How does a binder grip a surface where a small greasy patch sits among charges of both signs? That was the problem posed by this site on a pentapeptide repeat-containing protein from Salmonella enterica, where a methionine near the end of a helix adjoins loops crowded with arginines and aspartates. The binder was a nanobody, numbered here sequentially along its chain. All structures and binding outcomes below are predictions, with no measurements behind them.

Target sequence: MNSADLSKILEEHKVWITSMRESGSRANLRDANLRDANLCDADLRDANLRDADLRDANLCGANLRDADLRGANLRDANLCDANLCGADLRGADL

Starting nanobody: QVQLQESGGGLVQAGGSLRLSCAASGRTGSINKMGWFRQAPGKEREFVAAIDLSDDSTYDADSVKGRFAISRDNAKNTVYLQMNSLKPEDTAVYYCAALSYHRDDEGTDDTFYWGQGTQVTVSS

The predicted pose of the binder on its target:
Amino acid sequence: MNSADLSKILEEHKVWITSMRESGSRANLRDANLRDANLCDADLRDANLRDADLRDANLCGANLRDADLRGANLRDANLCDANLCGADLRGADL
Amino acid sequence: QVQLQESGGGLVQAGGSLRLSCAASGRTGSINKMGWFRQAPGKEREFVAAIDLSDDSTYDADSVKGRFAISRDNAKNTVYLQMNSLKPEDTAVYYCAALSYHRDDEGTDDTFYWGQGTQVTVSS
Repeated sequence: MNSADLSKILEEHKVWITSMRESGSRANLRDANLRDANLCDADLRDANLRDADLRDANLCGANLRDADLRGANLRDANLCDANLCGADLRGADL
Repeated sequence: QVQLQESGGGLVQAGGSLRLSCAASGRTGSINKMGWFRQAPGKEREFVAAIDLSDDSTYDADSVKGRFAISRDNAKNTVYLQMNSLKPEDTAVYYCAALSYHRDDEGTDDTFYWGQGTQVTVSS
């Protein structure tokens, strides 16, 4: 996935989160190739990251509260200061 | 299946305060978030504030940040909007909203419930 497509998804997701879901769109990153992606400080609350490839991704400071991370591959991802409270990590590879 | 009843609106001078209340009734166990929207005459409805009922996390629109605070009383299924430092541009009908959703593999099925609205008028 290129960085421009990712940025657009994250912008619409932020609108979705900050409008009580009344506008924007939930990030759909299911099965996404996010290897080495820069997601530092990203707002990924309630995002769909199911089965995403997040190997070596920078998630430092990311807000992943209540995100769907089932089956995601997070090996070698930087999760320093990430918020994973309530995230669904069933089957995720850490 | 969810009914919302707002109260606490009225006329207040600029710089003043009001506290809005919204009581939820009916099938409230399915509600995930509650919040406030407002609509001034001739304008689109805009988001004001919301609270997540699972962990009490809150979000405020930039236009009200630092002046308005949302909170809740879990025992009464009631949310509040404390409105301080009111300005004439805050004049609007304020609507309570409740959001119910279920996650699935492809997205969420969001259902909004709306109150009837309460008028807030801020005089200069």

In the starting model, the nanobody's K33, F37, F47, A50, L99 and F112 gathered around the target's M20, while charged residues in CDR2 and CDR3 formed salt bridges farther out. Each mutant was built from the running best and compared with it.

The first mutant, Y59L, replaced a CDR2 tyrosine that rested against the target's T18. It was predicted to bind far worse, with no reliable pose to inspect. Leucine may be too short to cover the helix as the flat ring did.

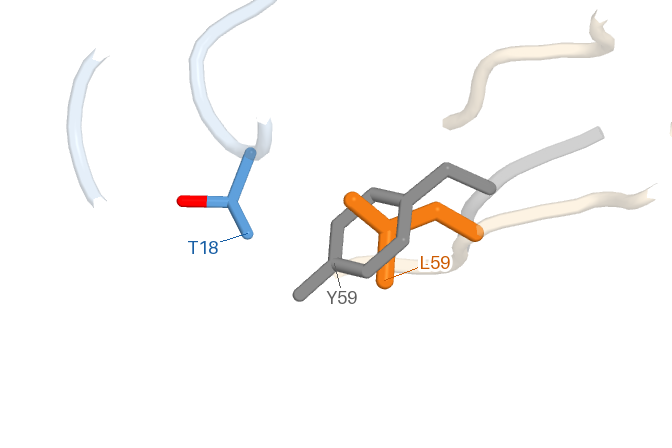
Y59L beside the target's T18, with the old side chain in gray, the new one in orange and target residues in blue. Only one of the repeated predictions is pictured each time, with dashes for its possible hydrogen bonds; the text follows the consensus of the predictions, so the two can differ.

G35R/D105L changed a CDR1 glycine that grazed the target's M20 and a CDR3 aspartate paired with its R70. Predicted binding fell sharply, and the complex could not be modelled with confidence. Arginine could have crowded the methionine, and leucine cannot form a salt bridge, but either change might be responsible.

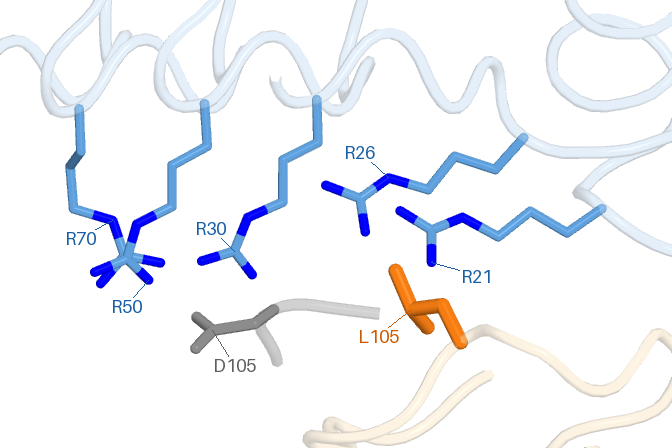
D105L, laid onto the earlier design's pose, with the target's R21, R26, R30, R50 and R70.

L99W/G107L enlarged two CDR3 residues: a leucine lying against the target's M20 and R21, and a glycine just brushing R26. This mutant was predicted to bind much worse and had no dependable pose. Tryptophan may not have fitted, or the loop may have needed glycine's flexibility.

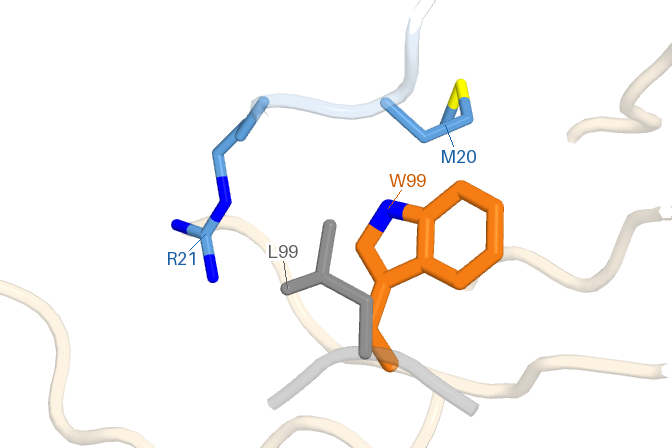
L99W with the target's M20 and R21.

N32K placed a positive charge in CDR1, where the asparagine had no lasting contact with the target. Predicted binding was about the same. The lysine found no steady partner either, and the starting design remained the running best.

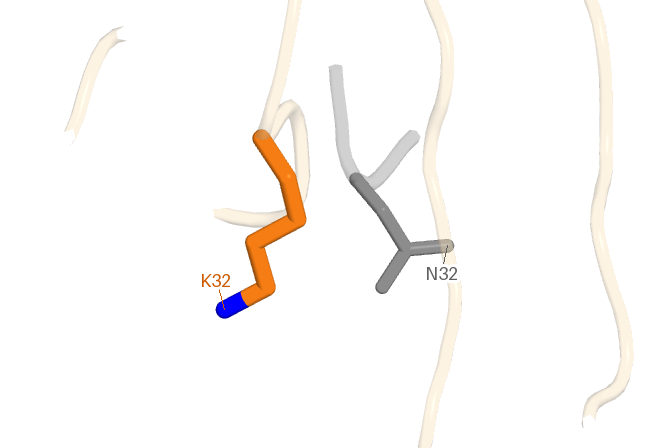
N32K, with no target residue close enough to be drawn.

S54I/T108L replaced a CDR2 serine that made no steady contact and a CDR3 threonine that skimmed the target's W16, R21 and R26. The mutant was predicted to bind better and became the running best. I54 lay against the target's R65, plausibly using the hydrocarbon stretch of the arginine, while L108 only grazed D46. Elsewhere, the nanobody's F47 gained packing and a backbone hydrogen bond with E22, and its D52 paired with R45, although E106 lost a salt bridge to R30. The interface seems to have resettled, and neither change can be credited alone.

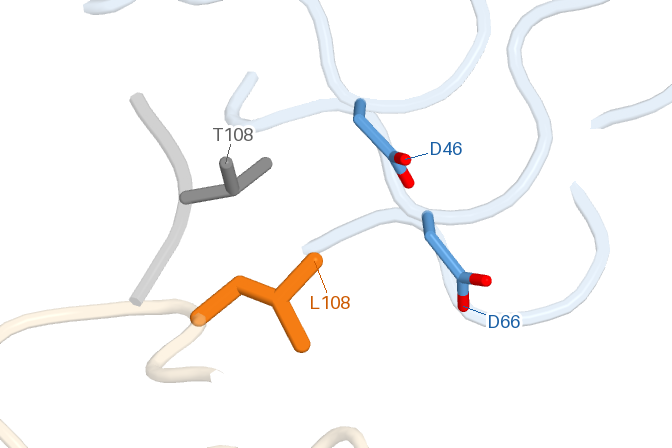
T108L, with the old binder laid onto the new pose, near the target's D46 and D66.

A97T/R103E altered two CDR3 residues, an alanine at the edge of the target's M20 and an arginine that now formed a salt bridge with D88. The prediction was for far worse binding, with no trustworthy pose. A glutamate facing aspartates would be expected to repel them, though the branched threonine might also have crowded M20.

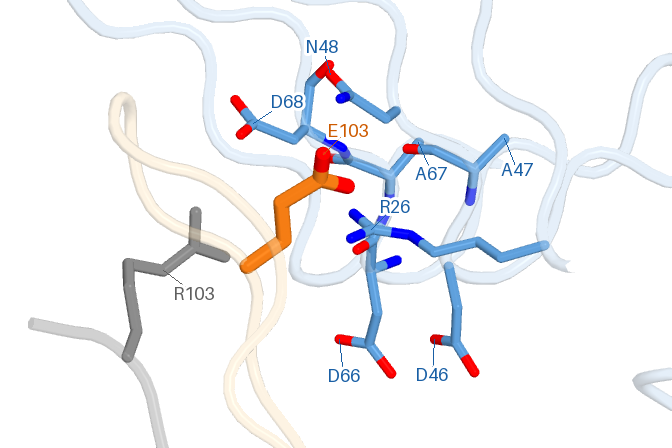
R103E, laid onto the earlier design's pose, with target residues including R26, D46, D66 and D68.

N32K was then tried on the design carrying I54 and L108, in which the asparagine lightly touched the target's D66. It was predicted to bind better, and K32 joined the running best. The lysine formed a salt bridge with D66, while the nanobody's Y101 settled against R21 and its R103 against D68. The earlier changes had probably brought an acidic partner within reach, which would explain why the same lysine did nothing for the starting design.

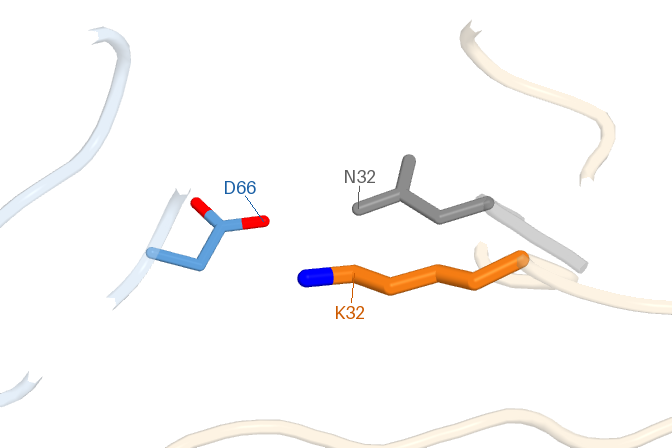
N32K with the target's D66.

G29S/F112R combined a change at a CDR1 glycine that had no steady contact with one at a CDR3 phenylalanine pressed against the target's M20 and R21. The pair was predicted to bind worse. S29 found no partner, and R112 made a salt bridge with the target's E22. However, the ring's packing was gone, and the nanobody's F47 lost both its contact with M20 and its backbone hydrogen bond to E22.

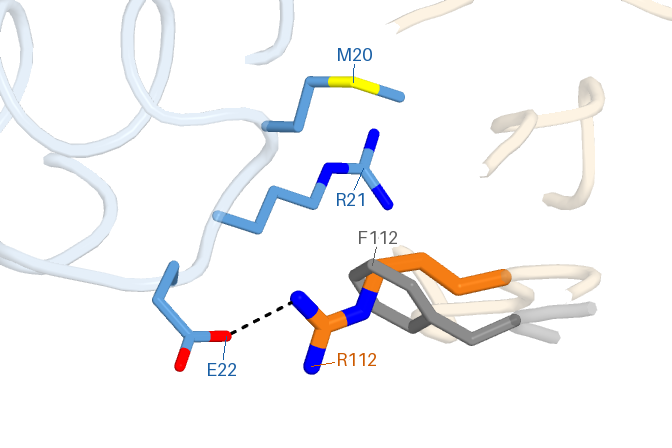
F112R with the target's M20, R21 and E22.

E106D/D110E exchanged the lengths of two CDR3 acids. E106 had no lasting contact by now, whereas D110 leaned on the target's R21 and formed a salt bridge with it. Despite the unchanged charge, this mutant was predicted to bind far worse. D106 stayed free and E110 kept both interactions with R21, so the local contacts do not explain the drop.

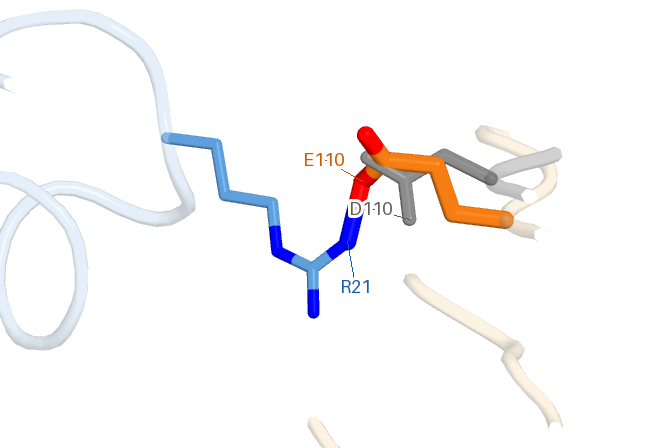
D110E with the target's R21.

F112R was next made alone, replacing the ring that covered the target's M20 and R21. Predicted binding was worse. The arginine paired with E22 and hydrogen bonded to the backbone of M20, but the nanobody's F47 lost the same two interactions as before. New polar bonds apparently could not repay the lost hydrophobic packing.

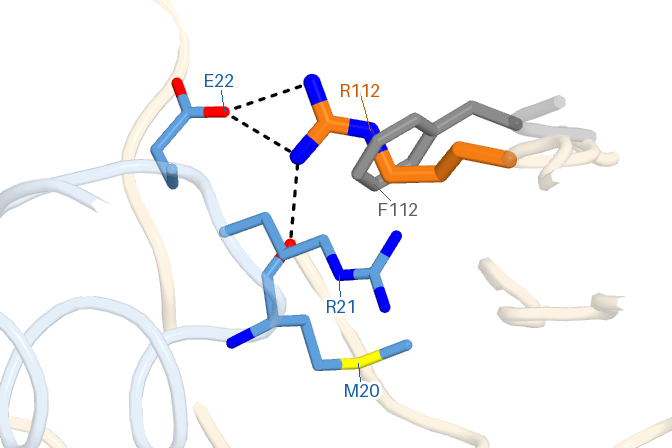
F112R as a single change, with the target's M20, R21 and E22.

D110E by itself added one methylene to the aspartate nestled against the target's R21. It was predicted to bind far worse. The salt bridge survived, but E110 no longer packed against R21 and came close to the target's like-charged D46. Since E110 kept that packing and avoided D46 in the double mutant, these details cannot explain both results. More likely, the shorter acid holds CDR3 at a spacing that suits the rest of the loop.

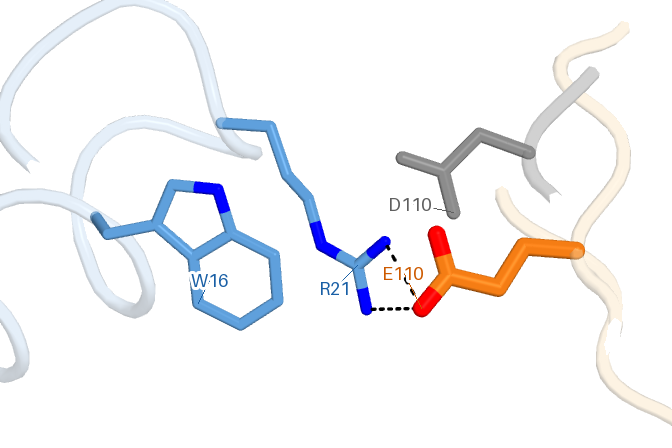
D110E as a single change, with the target's W16 and R21.

Y101G removed a CDR3 ring that lay against the target's R21 and D46 and hydrogen bonded to the latter. Predicted binding was essentially unchanged, and the running best kept its tyrosine. Glycine made no steady contact, but the nanobody's K32 gained a salt bridge with D46, which may have compensated. A residue with several contacts can still be dispensable.

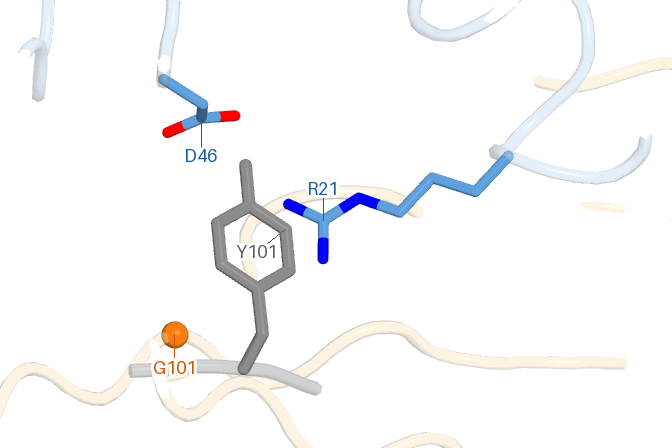
Y101G with the target's R21 and D46.

I54V/F112R trimmed the isoleucine resting on the target's R65 and replaced the phenylalanine over M20 and R21. This combination was predicted to bind worse. V54 still reached R65, while R112 again paired with E22 and the nanobody's F47 again lost its hold on M20. The resemblance to F112R alone points to the arginine as the main cause.

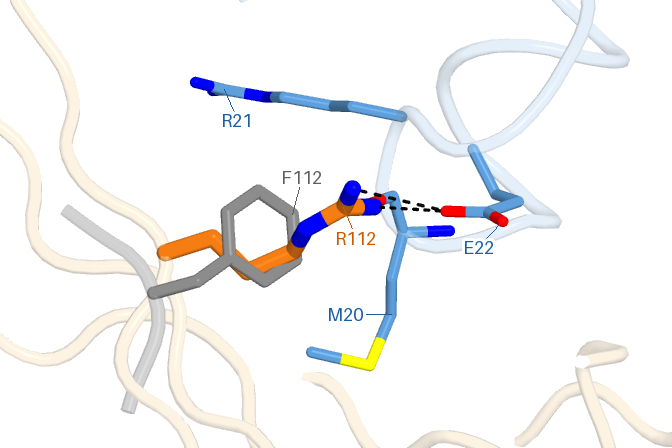
F112R, made alongside I54V, with the target's M20, R21 and E22.

K32L/G107R changed the lysine paired with the target's D66 and the glycine that brushed R26. Far worse binding was predicted, and no convincing pose emerged. Leucine gives up the salt bridge, and the new arginine could have repelled R26 or restricted the loop. The two effects cannot be separated here.

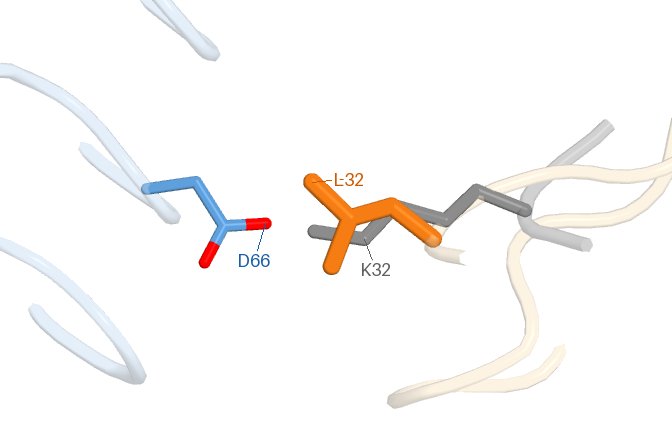
K32L with the target's D66.

H102Y/E106D changed two CDR3 residues, neither in steady contact with the target. The mutant was predicted to bind about as well as the running best and was not carried forward. Neither new side chain found a partner. The tolerance of D106 here supports blaming D110E for the earlier result with E106D/D110E.

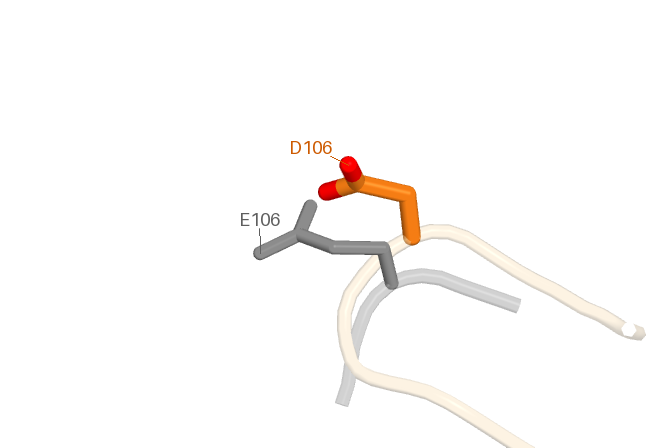
E106D, with no target residue near enough to be drawn.

Y59W enlarged the CDR2 ring that lay on the target's T18 and, in the running best, hydrogen bonded to R45. It was predicted to bind worse. Tryptophan kept the T18 contact but lost the hydrogen bond, and the nanobody's F47 lost its M20 packing and its backbone bond to E22. Together with Y59L, this suggests that a ring matters here and that tyrosine's size and hydroxyl suit the site best.

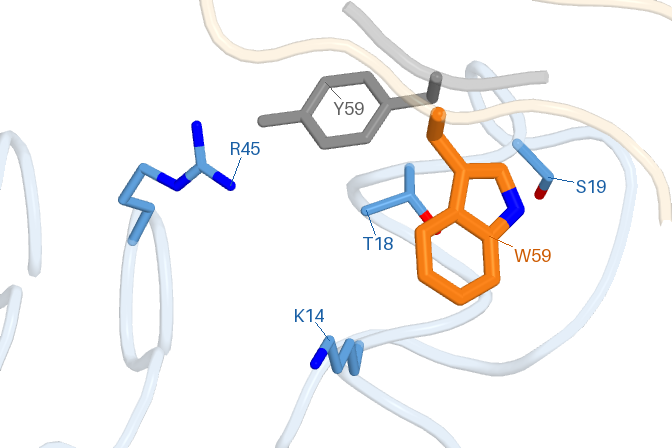
Y59W with the target's K14, T18, S19 and R45.

The best design overall carried N32K/S54I/T108L. It was predicted to bind far better than the starting nanobody, with moderate confidence in the modelled interface, where L108 now rested against the target's W16 and R26.

Final nanobody: QVQLQESGGGLVQAGGSLRLSCAASGRTGSIKKMGWFRQAPGKEREFVAAIDLIDDSTYDADSVKGRFAISRDNAKNTVYLQMNSLKPEDTAVYYCAALSYHRDDEGLDDTFYWGQGTQVTVSS

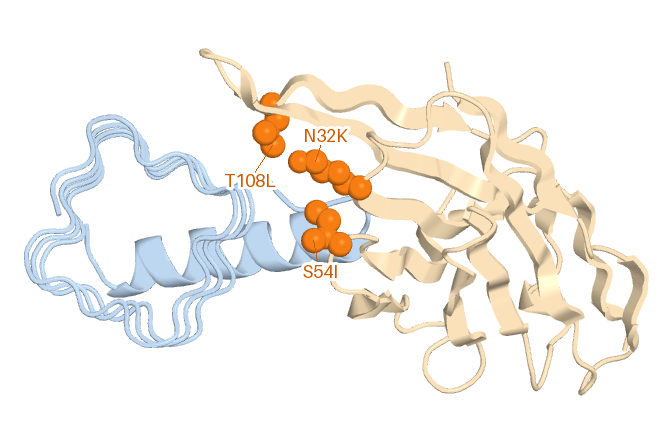
The whole final complex, with the target in pale blue, the nanobody in pale orange and the side chains that differ from the start as orange spheres.

For this target, the predictions favor a hydrophobic cradle around M20, supplied by the binder's F37, F47, A50, L99 and F112, with a tyrosine at 59 to meet T18 and R45. Around it, they favor matched charges: binder D110 against R21, K32 against D66, R103 near D88, D52 and D55 against R45 and R65, and D105 against R70. Of these pairs, only the first two were probed by single changes. Nonpolar side chains at binder positions 54 and 108 were favored as a pair, while 101, 102 and 106 looked tolerant. The predictions argue against trading F112 for arginine, lengthening D110 or replacing Y59 with leucine or tryptophan. Less certainly, since these changes came in pairs, they warn against adding bulk beside M20, replacing G107 or reversing the charge at 103.